# Mutations in a minibinder against a Levybacteria four-helix bundle protein

Target sequence: MFRFRKFPVFQDSKRLHKEVIILTGNFPNKYYYLADQVRRSSLSVVLNIAEGSSKQSDKDFNRFIATALGSVDETITCIEIAKDLKLITEAKFSNFEKEYESVSKQLGGLSKYLKNRL

Starting binder, 68 residues: DNDEKVAKEAKKIVKKLIKEGKVDEKKVKKLQKMEKDDNPYVLFYAIMELAENGKVSQEDYDKLLESV

The predicted pose of the binder on its target:
């Protein structure tokens, strides 16, 4: 049985969610909708890893991993939009993109392993 | 590159486990072929599950986790 709290991907996604909160803390009021959206999507990554790991079947676990992967893409997109709007620097976007791409790769590996479990 | 670190550490641990007879070499080689498709985390999660079943030393498991 996998203990999701020990997954580096779970710890990374939790840390990145906190960093998204900090990143969006100074958005002007007219962009609060974007701050809210990216905060929710980055939290969804964390929660879907946790909930998926509680499932008894690998097929069900993989459904939550797929949702988490979609939430990673949504999060990266929201941060890219924030960069395009000049709310954050290109350097900050590049760092978040790199970090969330690592999360996606880790989740993809988990998904593949569950399909071919030893 | 973290991916290279993860791949290197995972392969080291798997070699040791095969030599110790703790894992089926044929099944590991199948997973290693899947890893060559640019995702070192396939083998990483295999080792994590083996560690949860007591087949990997804590020292090796800690090194694997640190590589990420």
């Amino acid at each position: 049985m996998f203990r999701f709290r020990k997954f580096p991907v779970f710890q990374d996604s939790k840390r990145l969610h906190k960093e998204v909160i900090i990143l969006t803390g100074n958005f002007p009021n007219k962009y609060y909708y974007l701050a809210d959206q990216v905060r929710r999507s980055s939290l969804s990554v964390v929660l879907n890893i946790a909930e998926g790991s509680s499932k008894q079947s690998d097929k069900d676990f993989n459904r939550f991993i797929a949702t988490a992967l979609g939430s990673v893409d949504e999060t990266i997109t929201c941060i890219e939009i924030a960069k395009d709007l000049k709310l954050i620097t290109e350097a900050k976007f590049s760092n978040f993109e790199k970090e969330y791409e690592s999360v996606s790769k880790q989740l993809g590996g988990l998904s593949k392993y569950l399909k071919n479990r030893l | 590159d973290n991916d290279e670190k993860v791949a290197k550490e995972a392969k080291k641990i798997v070699k040791k486990l095969i030599k110790e007879g703790k894992v089926d070499e044929k099944k590991v080689k199948k997973l290693q072929k899947m890893e060559k498709d640019d995702n070192p985390y396939v083998l990483f999660y295999a080792i994590m599950e083996l560690a949860e079943n007591g087949k990997v030393s804590q020292e090796d498991y800690d090194k694997l986790l640190e590589s990420v």

The target is a four-helix bundle protein, or possibly one domain of it, from Candidatus Levybacteria. The site joins the target's N-terminal residues, including R3, F7 and P8, to its C-terminal stretch from K105 to L118. The binder lays helix 3 across this surface, with its other helices at the edges.

All structures and binding effects described here are computed predictions, not measurements. Each design is compared with its parent, the best design up to that point.

## M48Y

M48Y, in binder helix 3, is predicted to be neutral. Methionine rests against target F7 and P8. Tyrosine keeps both, reaches target K6 and hydrogen bonds to the backbone of K6 and F7. Binder Y45 gains target Q106, but binder V42 and V68 lose target Y113 and P8, respectively, which may offset the gains. The parent stays.

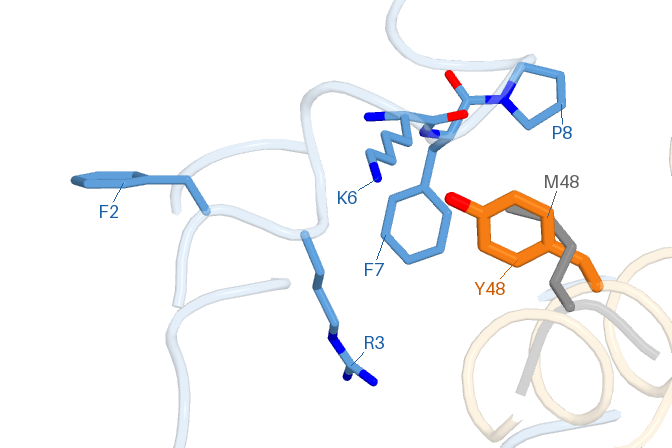
M48Y beside target K6, F7 and P8, with the old side chain gray, the new one orange and target residues blue. In every panel, a dashed line is a polar contact in that particular model; some don't hold up in repeat predictions, and the text doesn't count them.

## M48L

With M48L, predicted affinity is about unchanged. The shorter, branched leucine still meets target F7 but gives up P8. This position seems to accept hydrophobic side chains of different shapes, and M48 is retained.

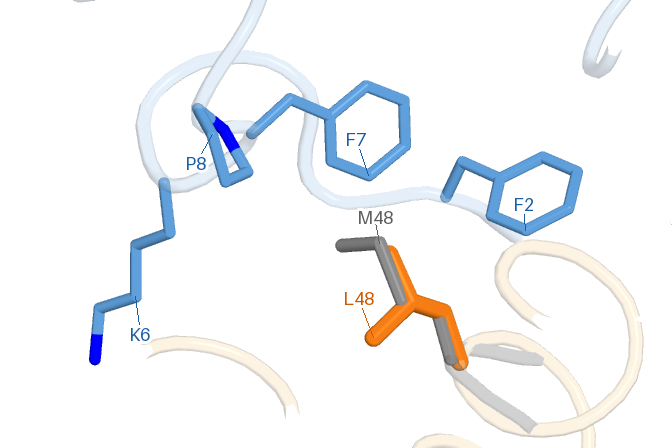
M48L near target K6, F7 and P8.

## N39R, Y41S and V42M

Together, N39R, Y41S and V42M score far below the parent. Binder N39, in the loop before helix 3, hydrogen bonds to the target's K105 backbone. In the helix itself, Y41 lies against target K105 and Q106, and V42 against G109, K112 and Y113. The mutant cannot be placed reliably on the target, so its contacts are unknown and no single mutation can be blamed.

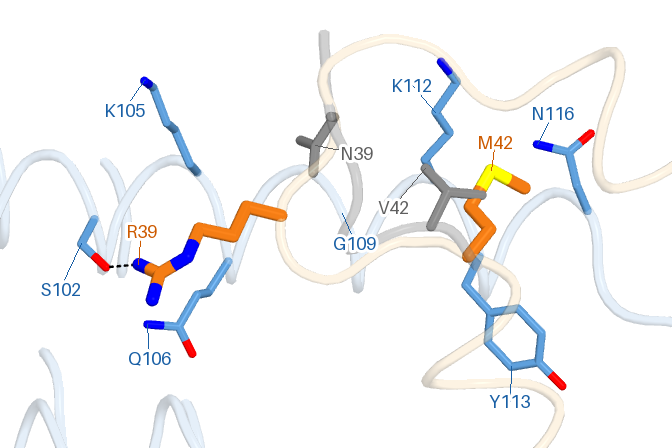
V42M and N39R near target K105, G109, K112 and Y113.

## M34W, P40W and Y61H

Predicted affinity falls sharply with M34W, P40W and Y61H. In binder helix 2, W34 keeps methionine's contacts with target K112 and N116 and adds a hydrogen bond to N116. W40 and H61 lose their predecessors' faint contacts with target K105 and K6. Binder Y45 gains a hydrogen bond to the target's Q106 backbone, while N39 loses its bond to K105. Replacing the proline may disturb the start of helix 3, though this design cannot isolate that effect.

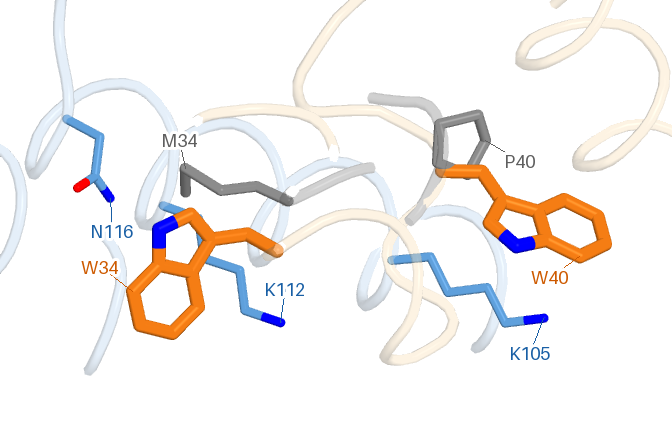
M34W and P40W with target K105, K112 and N116.

## N2K, M34F and F44M

The design carrying N2K, M34F and F44M is expected to be a stronger binder. In helix 1, K2 brushes target D12, S102 and Q106, where asparagine had no lasting contact. F34 keeps target N116 but not K112 in this model, and M44 takes over phenylalanine's contact with target P8. Binder Y45 gains a hydrogen bond to the target's Q106 backbone. The credit cannot be divided, and all three mutations pass into the new parent.

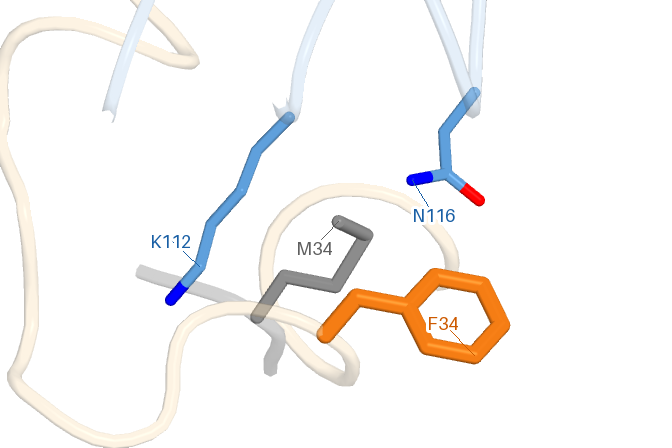
M34F beside target K112 and N116.

## K5R

K5R, in binder helix 1, is predicted to be beneficial and is carried forward. Neither lysine nor arginine holds a contact with the target, so the interface does not explain the gain.

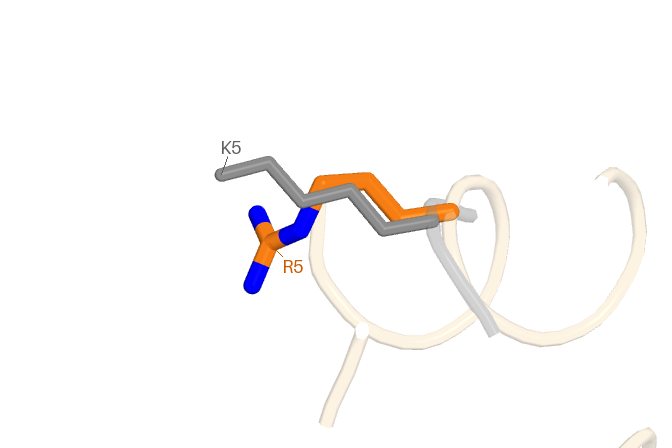
K5R, with no target residue close enough to be drawn.

## L31S

L31S scores below the parent. Leucine in binder helix 2 lies against target Y113, whereas serine only grazes N116 and L118. Binder D37 gains a salt bridge to target K112, but F34 loses the contact it has with K112 in the parent, and D38 loses a backbone hydrogen bond to target K105. A small polar residue probably covers this hydrophobic patch poorly.

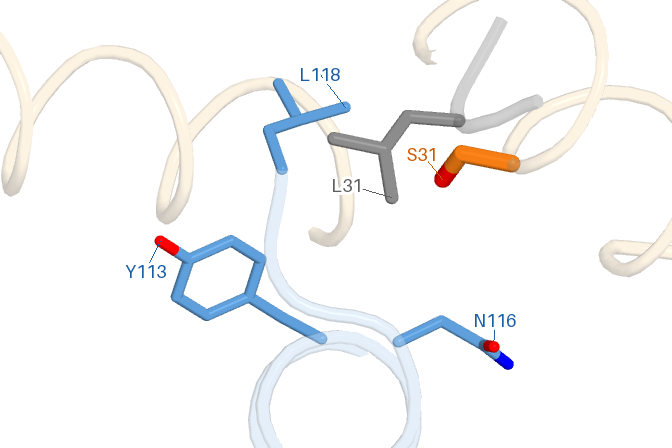
L31S near target Y113, N116 and L118.

## D3Y, K30T and N39T

D3Y, K30T and N39T are predicted to be strongly deleterious in combination. Y3 gives up aspartate's salt bridge to target K105, and T30 loses a marginal contact with target N116. T39 touches target K112 instead of hydrogen bonding to the K105 backbone. Binder K2 and D38 also lose hydrogen bonds to target S102 and K105. The losses cluster around K105, suggesting that this region matters.

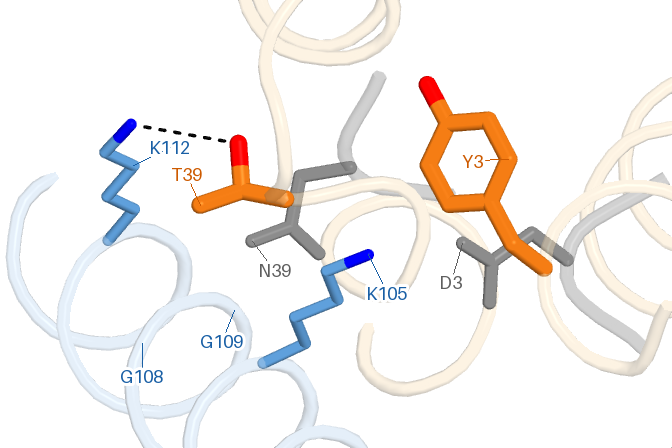
N39T and D3Y near target K105, G109 and K112.

## D3R

D3R is expected to make a weaker binder. Arginine in helix 1 still touches target K105, but puts a positive charge where aspartate offered a salt bridge. Binder K2 also loses its hydrogen bond to target S102. This single mutation supports a preference for an acid at position 3.

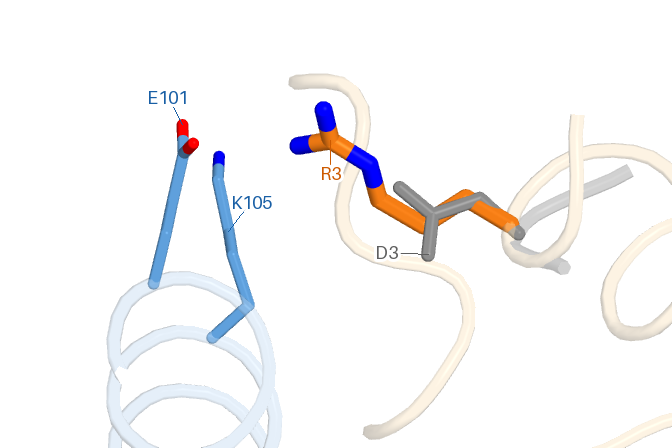
D3R beside target E101 and K105.

## D38V

Predicted affinity drops steeply with D38V, in the loop before binder helix 3. Aspartate makes a backbone hydrogen bond to target K105, while valine only skims that residue. A new salt bridge from binder K2 to target D12 does not compensate. Since the lost bond uses the binder's backbone, the branched valine may be changing the loop's shape, and removing an acid near target lysines may add to the cost.

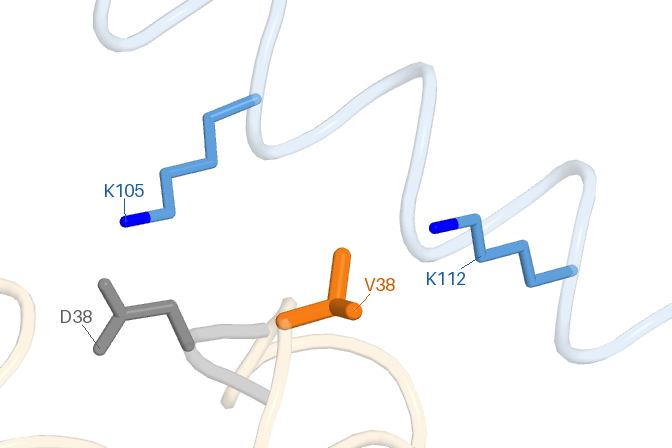
D38V near target K105 and K112.

## E49K

E49K, in binder helix 3, scores far below the parent. Glutamate touches target F2, hydrogen bonds to Y113 and forms a salt bridge with R117. Lysine keeps only a contact with Y113 and brings a like charge close to R117, while binder F34 loses target K112. Trading attraction for repulsion is the likely cause.

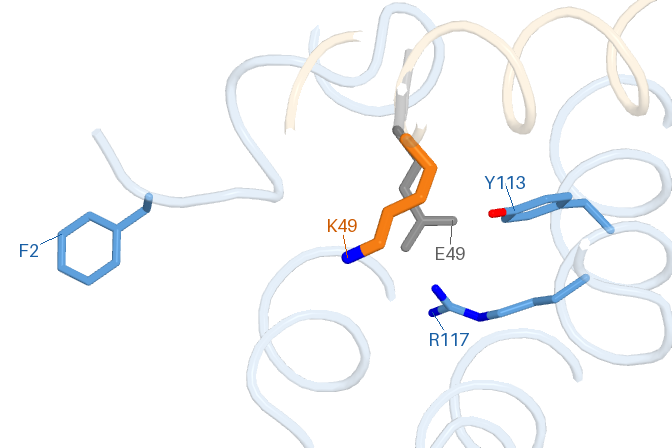
E49K with target F2, Y113 and R117.

## V42T

V42T is predicted to be deleterious. Threonine preserves valine's contacts with target G109, K112 and Y113 and adds a hydrogen bond to the G109 backbone, but binder Y45 loses its bond to the target's Q106 backbone. The two side chains are similar in shape, so this enclosed spot on helix 3 appears to prefer a methyl to a hydroxyl.

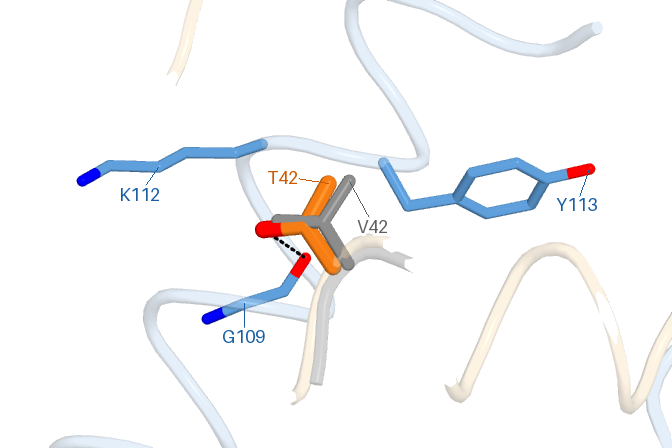
V42T against target G109, K112 and Y113.

## Y61E

With Y61E, predicted affinity rises sharply. Tyrosine in binder helix 4 has only a glancing contact with target K6, whereas glutamate forms a salt bridge with it. Across the interface, binder K30 gains hydrogen bonds to target N116 and the R117 backbone, and reaches L118. Binder L31 loses target Y113, and F34 loses K112 and N116. The charge pair plausibly drives the gain, perhaps helped by this rearrangement. The design becomes the parent.

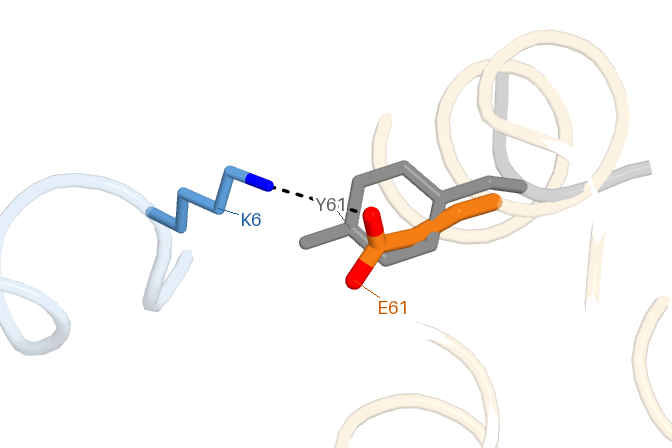
Y61E beside target K6.

## K30Y, L31I and V42T

The combination of K30Y, L31I and V42T is expected to be a weaker binder. Y30 leans on target R117 and L118 but lacks lysine's hydrogen bonds. I31 loses target L118, as do binder F34 and A46, although F34 regains N116. T42 loses target G109, and binder Y45 again loses its bond to target Q106. V42T scored lower on its own, so the helix 2 mutations cannot be judged separately.

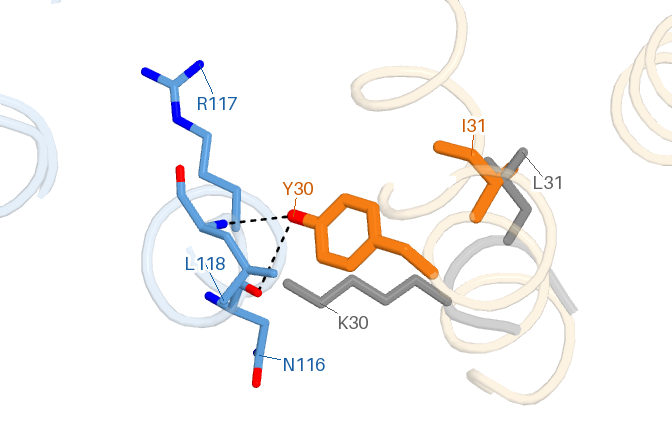
K30Y and L31I near target N116, R117 and L118.

## E52Q

E52Q, in binder helix 3, scores level with the parent. Glutamine trades the salt bridge with target R3 for a faint contact, and binder K30 loses its hydrogen bond to target N116. This peripheral charge pair seems to contribute little, perhaps because it is exposed to water. E52 stays.

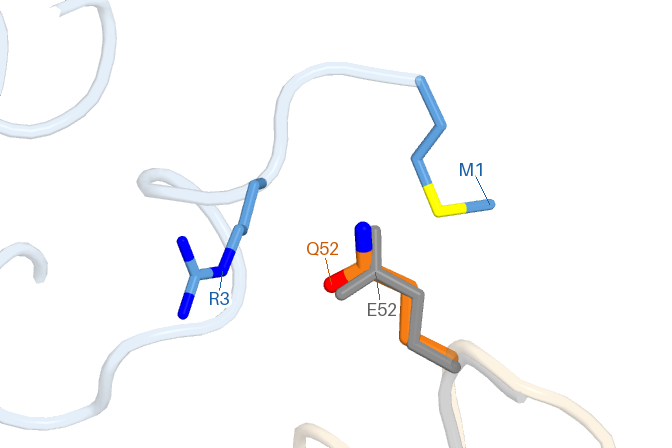
E52Q near target M1 and R3.

## N39F, A46K and V68I

Predicted affinity falls a long way with N39F, A46K and V68I. F39 loses asparagine's hold on target K105. In helix 3, K46 keeps target Y113 but loses L118, while the terminal I68 touches target P8 as valine did. Binder K30 loses its hydrogen bonds and D3 its close fit against target K105, despite added contacts from binder K2 and F34. Bulk in the loop or charge against a hydrophobic patch could each be responsible.

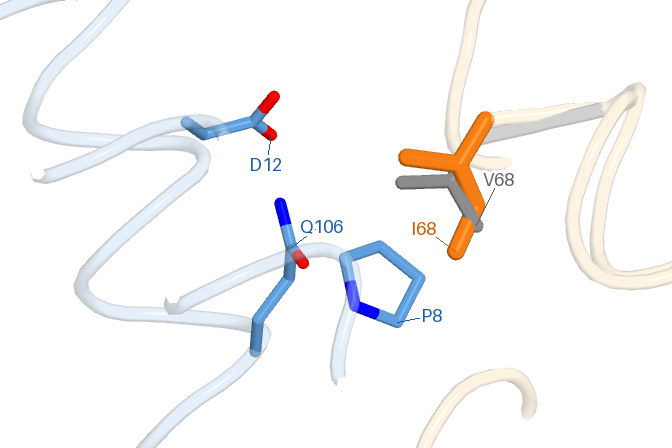
V68I near target P8, D12 and Q106.

## The final design and what the target favors

The best design is the one produced by Y61E. It carries N2K, K5R, M34F, F44M and Y61E, and scores far above the starting binder, with a confidently predicted interface.

Final sequence: DKDERVAKEAKKIVKKLIKEGKVDEKKVKKLQKFEKDDNPYVLMYAIMELAENGKVSQEDEDKLLESV

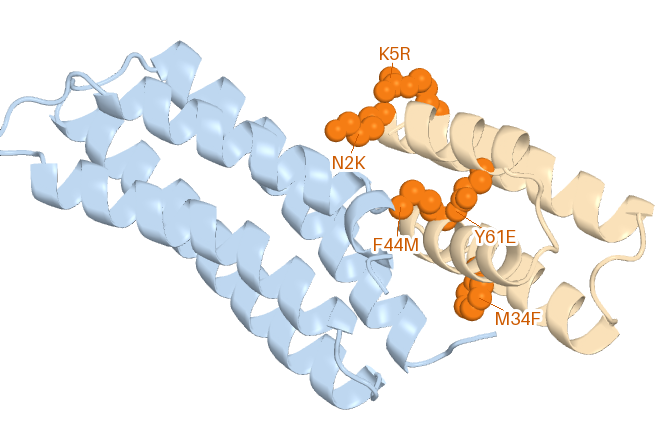
The final complex, with the target pale blue, the binder pale orange and side chains that differ from the start as orange spheres.

The predictions favor a hydrophobic center bordered by acids that meet the target's basic residues. Binder V42 sits over target G109, K112 and Y113 and does better nonpolar. Binder Y45, never mutated, spans target F7, G109, L110 and Y113. Binder L31, F34, A46 and L50 surround target L118, with leucine favored over serine at 31. Position 48 accepts methionine, leucine or tyrosine.

The best-supported charge pairs are binder E49 with target R117, E61 with target K6, and D3 with target K105, whereas E52 can become glutamine at little predicted cost. The loop before helix 3 is best left with D38 and N39, although N39 was only replaced alongside other mutations.

The models argue against positive charges facing target K105 or R117, polar replacements at binder positions 31 and 42, and valine at 38. An added hydrogen bond is not enough to justify a mutation, since it can come with losses elsewhere in the interface.